Researcher: This site mixes exposed aromatic and aliphatic side chains with charged groups and bare backbone. How does an antibody cover the greasy parts while satisfying the polar ones?

The target is a C-type lectin domain-containing protein from Panagrolaimus, possibly just one domain: MKSTTTTVTKYPIYANCTHPFIYFEPTHSCYGNWNFTGPMDWTTGEAYCELYGAHLVSIHSYDKQRFLGAMVNIAHNGFWTGAFSNDGGKSWAWSDRTPWDYNPFYSGYPKLHASACGVVWTDGIADLGCNNKVQTICKKSL

The starting Fv is: VH: EVQLQQSGAELVKPGASVKLSCTSSGFTDTSYVMQWVKQRPEEGLEWIGRINTDSGTAKYDPKFQGKATITVDTSSNTAYLQLNSLTSEDTALYYCTRLRRIDDRLKSYWGQGTLVTVSA VL: DIQMTQSPASLSASVGETVTITCRASGNINNLLSWFQQKQGKSPQLLVYSASKLADGVPSRFSGSGSGTQYSLKINSLQPEDFGTYYCQHLYGYPFTFGGGTKLEIK

The two are predicted to dock like this:
Amino acid sequence: MKSTTTTVTKYPIYANCTHPFIYFEPTHSCYGNWNFTGPMDWTTGEAYCELYGAHLVSIHSYDKQRFLGAMVNIAHNGFWTGAFSNDGGKSWAWSDRTPWDYNPFYSGYPKLHASACGVVWTDGIADLGCNNKVQTICKKSL
Amino acid sequence: EVQLQQSGAELVKPGASVKLSCTSSGFTDTSYVMQWVKQRPEEGLEWIGRINTDSGTAKYDPKFQGKATITVDTSSNTAYLQLNSLTSEDTALYYCTRLRRIDDRLKSYWGQGTLVTVSA
Amino acid sequence: DIQMTQSPASLSASVGETVTITCRASGNINNLLSWFQQKQGKSPQLLVYSASKLADGVPSRFSGSGSGTQYSLKINSLQPEDFGTYYCQHLYGYPFTFGGGTKLEIK
């Protein structure tokens, strides 16, 4: 059975995102995981996304932060983002090499952990050790 | 029609270097990972490494660190494998390969292979 | 790094028989495992991905199974075109190592 979403006034409902991916209009991209296989460390999660021409998600706006927070809420778990730091949390970058031009951190974060990576929660990202196993979320551009 | 076309066979002397190419045609996606795989005569497959076209960054199996250099030219859709300091152990068939995910299906594409023969 | 141990190294079987090939990973690979078939003088061809999903055009007599560190490829009712060499490969982080291969020969 086809799932149909309510038509939005500004843009058409987009059918190019096959389940389980969810469309985010402002980036014209699908977000999800093609074949969920359980939590992975950050490096493994990025390799998984890259294999299919994607990356762990980056966050450049409050709207996208809210969108990802909603996915956290629905899934009842956080997701690895592409955020990483090689200097103990002093400077941050995205794995997709897009600019670090928005502060995505949840209030009180980062806590300046060595070898830190970013997990998205309902209200932003938190830093976490990159060897922790967390669910992945990939961005596939349309 | 999509395909990966590899450069022709190479006959080279020990100590030399060689640069193999793999050109993508018919693909519409510009963000992908190209992998390189070695197969010595009558032996199995060995993963050498890969390159991400977005970053131009390569990753290698530790066994090939220093032996192999993988690069990409996105303007020509061509990936390269350079092999340095060739020895008889480098005599092999070299494949390029990439994956393409379309919806919930996975497609795997392989070049025809390039034979490198290292001979005194 | 994760190493793949594939068995058996070679296998002889008759047309119509059922065979099973196994791969063991040195660590959990979360079903990120592919099976390839390589016929003499040809490039490898994808048979199975994500441990159990058949690639397009692959006959249903092929099936993959397993989880964690143990995975199997089963070929029911062997056909003449099934003889060749089979490889597993994991995709759980770099490097994406292959199993040693299984040569399937006609008895």

Modeller: Every structure and binding outcome here is predicted, and none is measured. H: and L: mark the binder's heavy and light chains, each numbered sequentially; unprefixed residues are the target's. The reference is the best design so far, initially this Fv.

Researcher: Does H:N52Y reduce binding?

Modeller: Yes, the predicted drop is large. H:N52, in CDR-H2, only grazes E50 and H55, and with tyrosine no reliable pose emerges. The ring may be too big for that space.

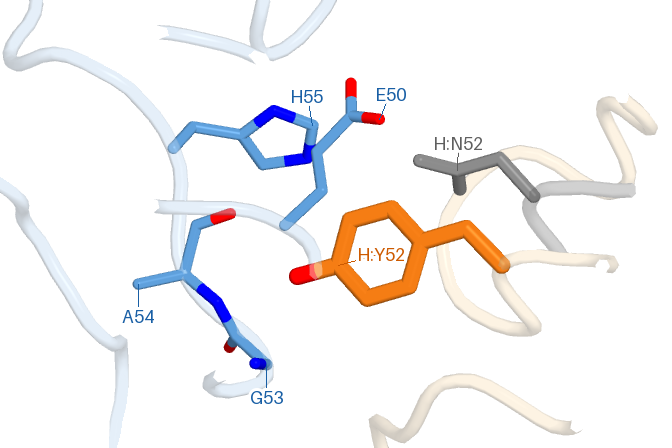
H:N52Y near E50, G53, A54 and H55, with the old side chain gray, the new one orange and target residues blue. Only one of the repeated predictions is pictured each time, with dashes for its possible hydrogen bonds; the discussion ignores those that don't recur across predictions.

Researcher: I'm worried L:K53Q/L:G93P might wreck binding. Should I be?

Modeller: Yes, binding is predicted to worsen sharply. L:K53 in CDR-L2 brushes N35, and L:G93 in CDR-L3 brushes T44 and A47. The mutant cannot be placed confidently. Proline could distort the loop, but the lysine's removal may also contribute.

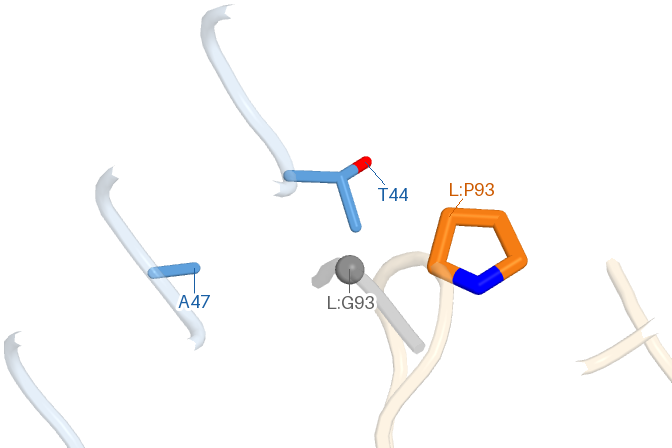
L:G93P beside T44 and A47.

Researcher: Would you expect L:Y94V to help the binder engage?

Modeller: No, I expect it to hinder engagement severely. L:Y94 rests against A47 and hydrogen-bonds to E50. The mutant's pose is uncertain, plausibly because valine has neither the reach nor the hydroxyl.

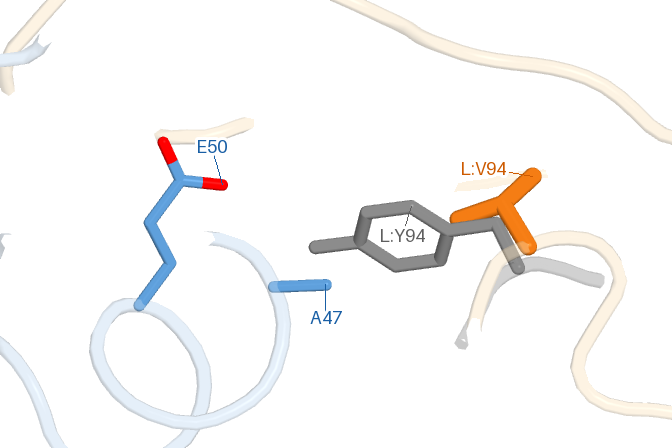
L:Y94V with A47 and E50.

Researcher: In which direction does H:L106I push binding?

Modeller: Nowhere much; predicted binding stays put. Both isomers at this CDR-H3 position lie against Y52. H:L99 now reaches that ring too, without evident benefit, so the reference stands.

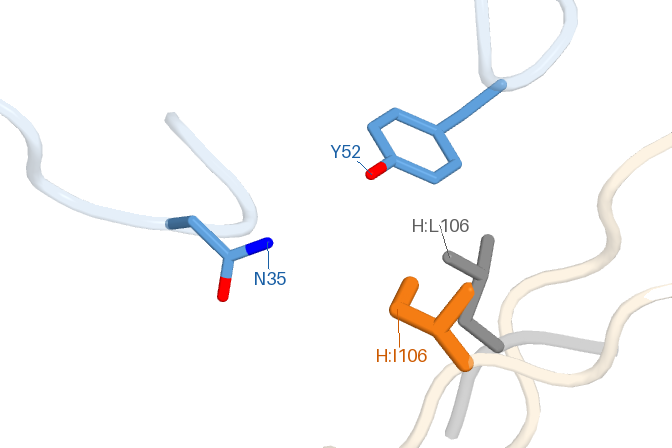
H:L106I near N35 and Y52.

Researcher: Does L:G93Y impair binding?

Modeller: Yes, badly, according to the prediction. Glycine's faint contact with T44 and A47 gives way to an unresolved pose. This mutation stands alone, suggesting the loop needs glycine's smallness or backbone freedom.

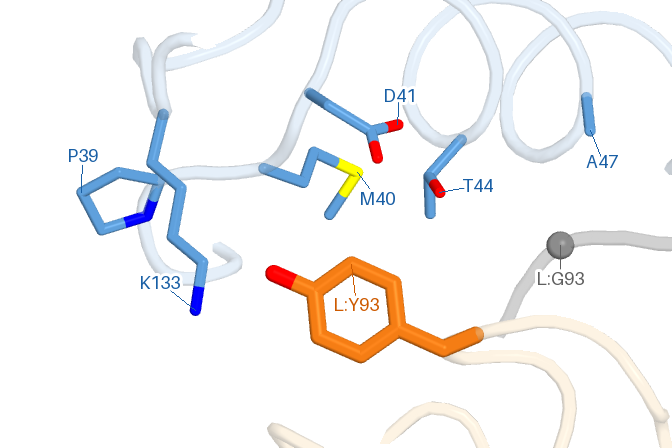
L:G93Y amid M40, T44, A47 and neighbouring residues.

Researcher: Does H:V33S reduce binding?

Modeller: No, it increases predicted binding. In CDR-H1, valine presses on E50, whereas serine touches L51. H:N52 now settles against E50 and hydrogen-bonds to its backbone, and the H:S31 backbone bonds to K140. Removing a greasy branch beside the carboxylate may let the loops seat better. This becomes the reference.

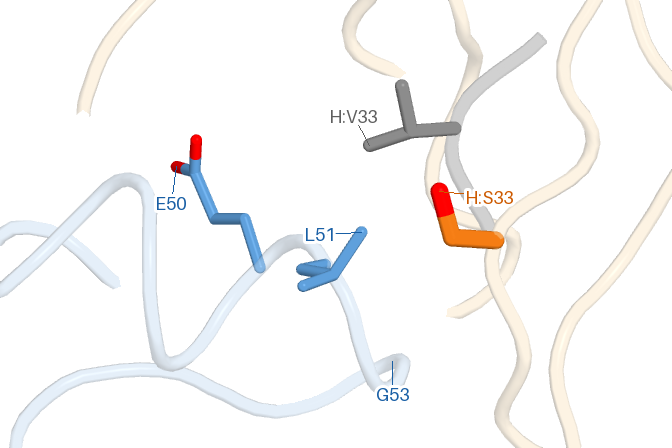
H:V33S with E50, L51 and G53.

Researcher: Should I worry about H:S55T/H:R101S?

Modeller: No, the modelled binding improves. H:S55 scarcely meets H55, while threonine nestles against H55, D96 and R97, with a backbone hydrogen bond to R97. In CDR-H3, arginine's packing on W34 and Y52 and its hydrogen bond to Y52 disappear, leaving serine just grazing T18. Threonine's methyl might explain the gain, but neither mutation is isolated. Both carry forward.

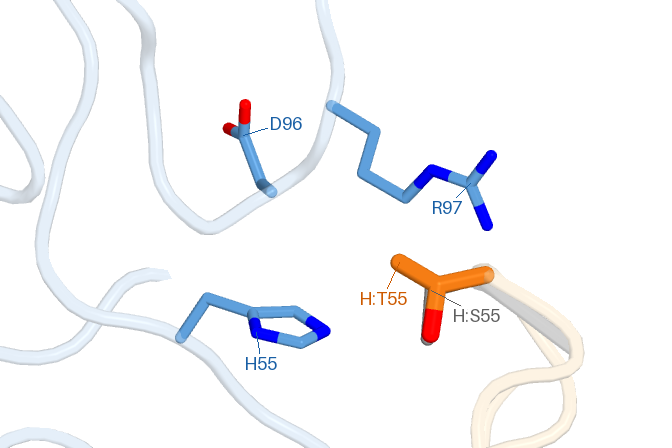
H:S55T with H55, D96 and R97.

Researcher: Would you expect L:G93T/L:Y94L to help?

Modeller: No, predicted engagement is far poorer. The glycine near T44 and the tyrosine bridging A47 and E50 both go, and no trustworthy pose remains. Leucine is hydrophobic but cannot hydrogen-bond to E50. Either mutation could be responsible.

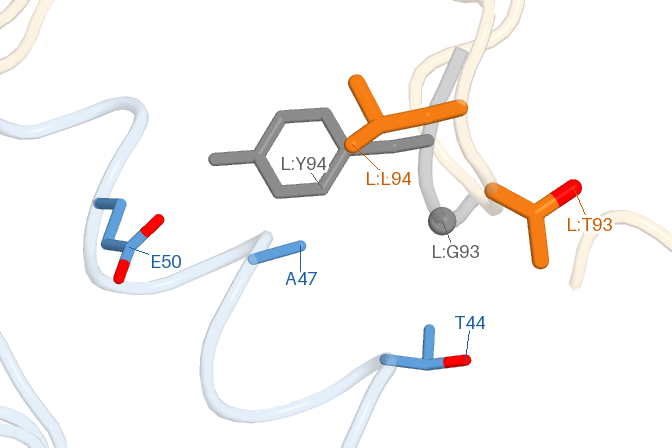
L:G93T/L:Y94L beside T44, A47 and E50.

Researcher: Which way does H:N52Y/L:Y94T push binding?

Modeller: Steeply downward, in the prediction. In the reference, both positions hydrogen-bond to E50, at its backbone in the case of H:N52; the mutant has no dependable pose. Threonine's hydroxyl probably falls short of where tyrosine's reaches, though H:N52Y is already damaging alone in the starting Fv.

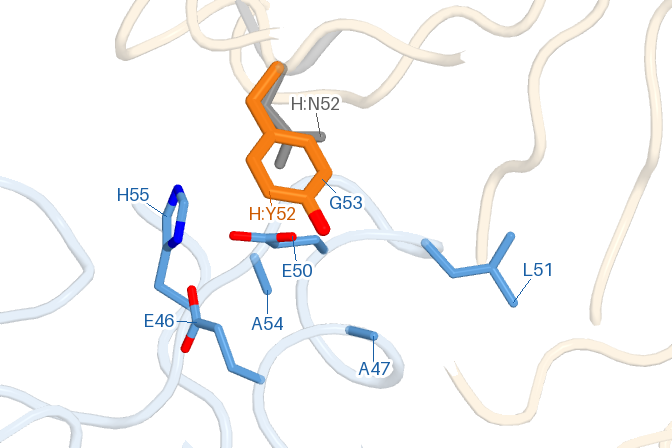
H:N52Y overlaid on the earlier design's pose, near E50, G53 and H55.

Researcher: Does H:T57R/L:Y92N impair binding?

Modeller: Yes, the computed impairment is large. H:T57 leans on R97, and arginine keeps that contact while bringing like charges together. L:Y92 covers M40 and T44, but asparagine hardly reaches T44. The hydrogen bonds from H:T55 to R97 and L:N30 to P39 also vanish. Repulsion and lost packing are both plausible causes.

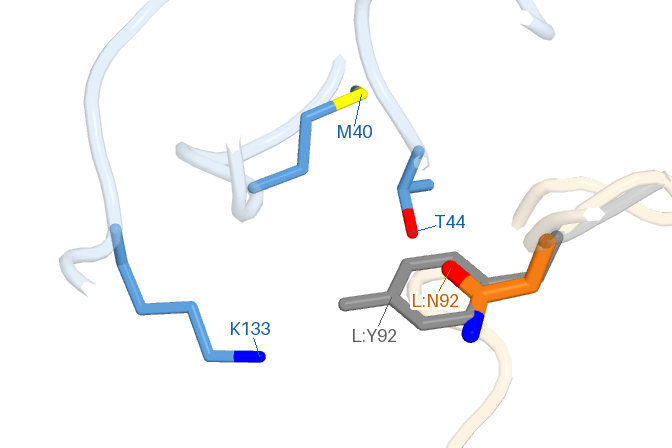
L:Y92N with M40, T44 and K133.

Researcher: Does H:N52L/H:L106I reduce binding?

Modeller: No, it is predicted to increase it. Leucine gives up asparagine's backbone hydrogen bond but still lies against E50. Isoleucine stays on Y52, joined again by H:L99, while some packing on E50, D96 and A47 is lost elsewhere. The earlier neutrality of H:L106I points toward leucine's fit, but that comparison has a different background. The pair becomes the reference.

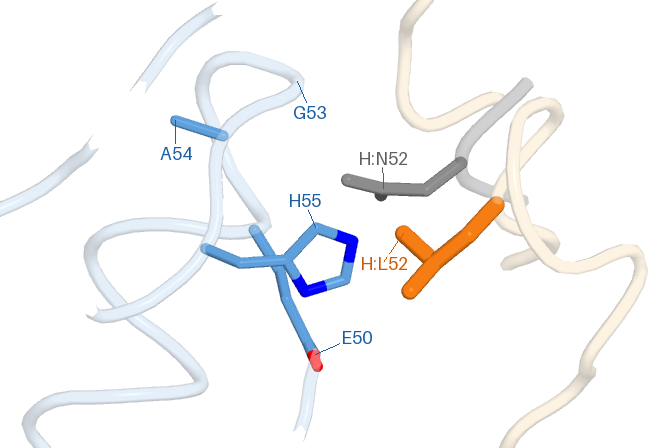
H:N52L beside E50, G53, A54 and H55.

Researcher: I'm worried about H:L52H/L:L91V. Should I be?

Modeller: Yes, binding is predicted to weaken. Histidine retains the E50 contact, adds G53 and H55, and hydrogen-bonds to H55 and the A54 backbone. Valine, like the leucine it replaces in CDR-L3, touches L51. H:S31 loses its bond to the G53 backbone. The new contacts don't explain the decline; burying a polar ring or shortening L:L91 might.

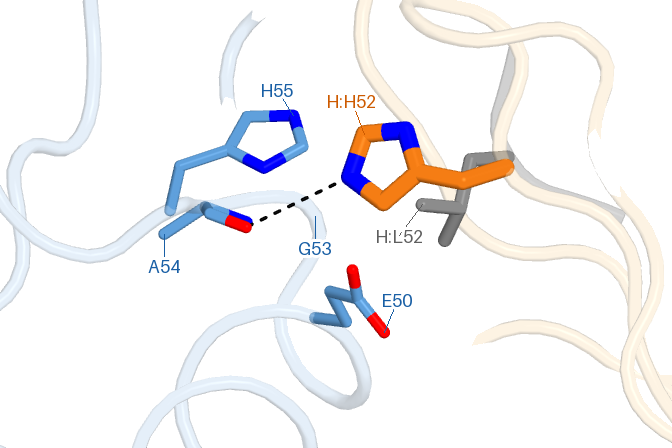
H:L52H with E50, G53, A54 and H55.

Researcher: Would you expect H:D54S/H:I106L to help?

Modeller: No, I expect it to hinder engagement. Serine preserves aspartate's hydrogen bond to H55, and leucine still meets Y52. However, H:L99 leaves Y52 and L:F96 leaves L51. Looser packing or the missing negative charge could account for it, so the reference stays.

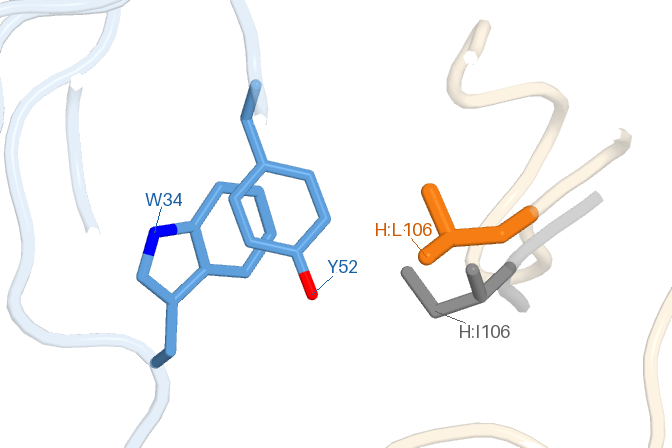
H:I106L near W34 and Y52.

Researcher: In which direction does H:S101F/H:D103F push binding?

Modeller: Downward, by a wide predicted margin. In the current reference, H:S101 touches and hydrogen-bonds to W34, while H:D103 skims T18. The mutant's pose shifts: H:F101 lands on T44 and Y48, H:F103 only brushes G38, P39 and M40, and L:N30 loses its bond to P39. The rings apparently favor a different, poorer seating.

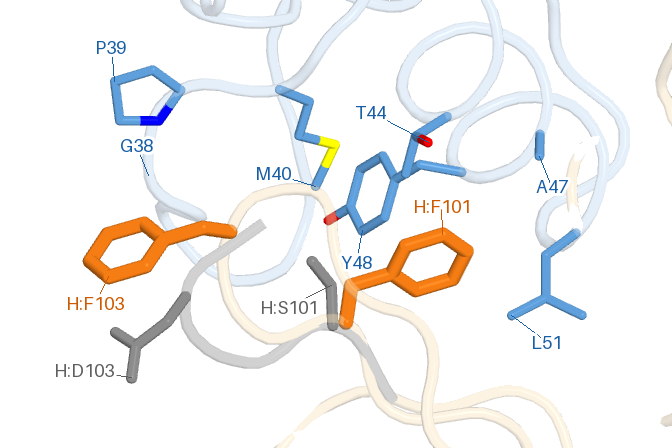
H:S101F/H:D103F with the old binder overlaid on the new pose, near G38, P39, M40, T44 and Y48.

Researcher: Which design comes out best overall?

Modeller: H:V33S/H:N52L/H:S55T/H:R101S/H:L106I, which has a confidently modelled interface and is predicted to bind far better than the start.

Its sequence is: VH: EVQLQQSGAELVKPGASVKLSCTSSGFTDTSYSMQWVKQRPEEGLEWIGRILTDTGTAKYDPKFQGKATITVDTSSNTAYLQLNSLTSEDTALYYCTRLRSIDDRIKSYWGQGTLVTVSA VL: DIQMTQSPASLSASVGETVTITCRASGNINNLLSWFQQKQGKSPQLLVYSASKLADGVPSRFSGSGSGTQYSLKINSLQPEDFGTYYCQHLYGYPFTFGGGTKLEIK

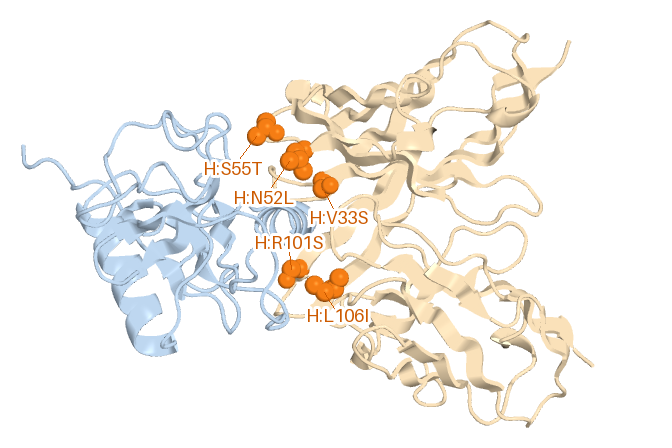
The final complex, with the target pale blue, the binder pale orange and side chains differing from the start as orange spheres.

Researcher: What does this target want from a binder?

Modeller: The predictions favor hydrophobic cover for its helical face: L:L91, L:F96 and H:L99 on L51, H:L99 and H:I106 on Y52, L:L32 on Y48, and L:Y92 on M40 and T44. Around E50, they favor a salt bridge from H:R50, a hydrogen bond from L:Y94, a small serine at H:33 and, less certainly, leucine at H:52.

The rim takes polar partners: H:D29 for K140, H:D54 for H55, H:S101 for W34, L:S50 and L:K53 for N35, and H:S31 and L:N30 for exposed backbone. H:T55 lies against R97.

The clearest things to avoid are tyrosine at H:52, enlarging L:G93 and shortening L:Y94. On evidence from paired mutations only, the predictions also disfavor positive charge beside R97, trimming L:Y92, and phenylalanines at H:101 and H:103.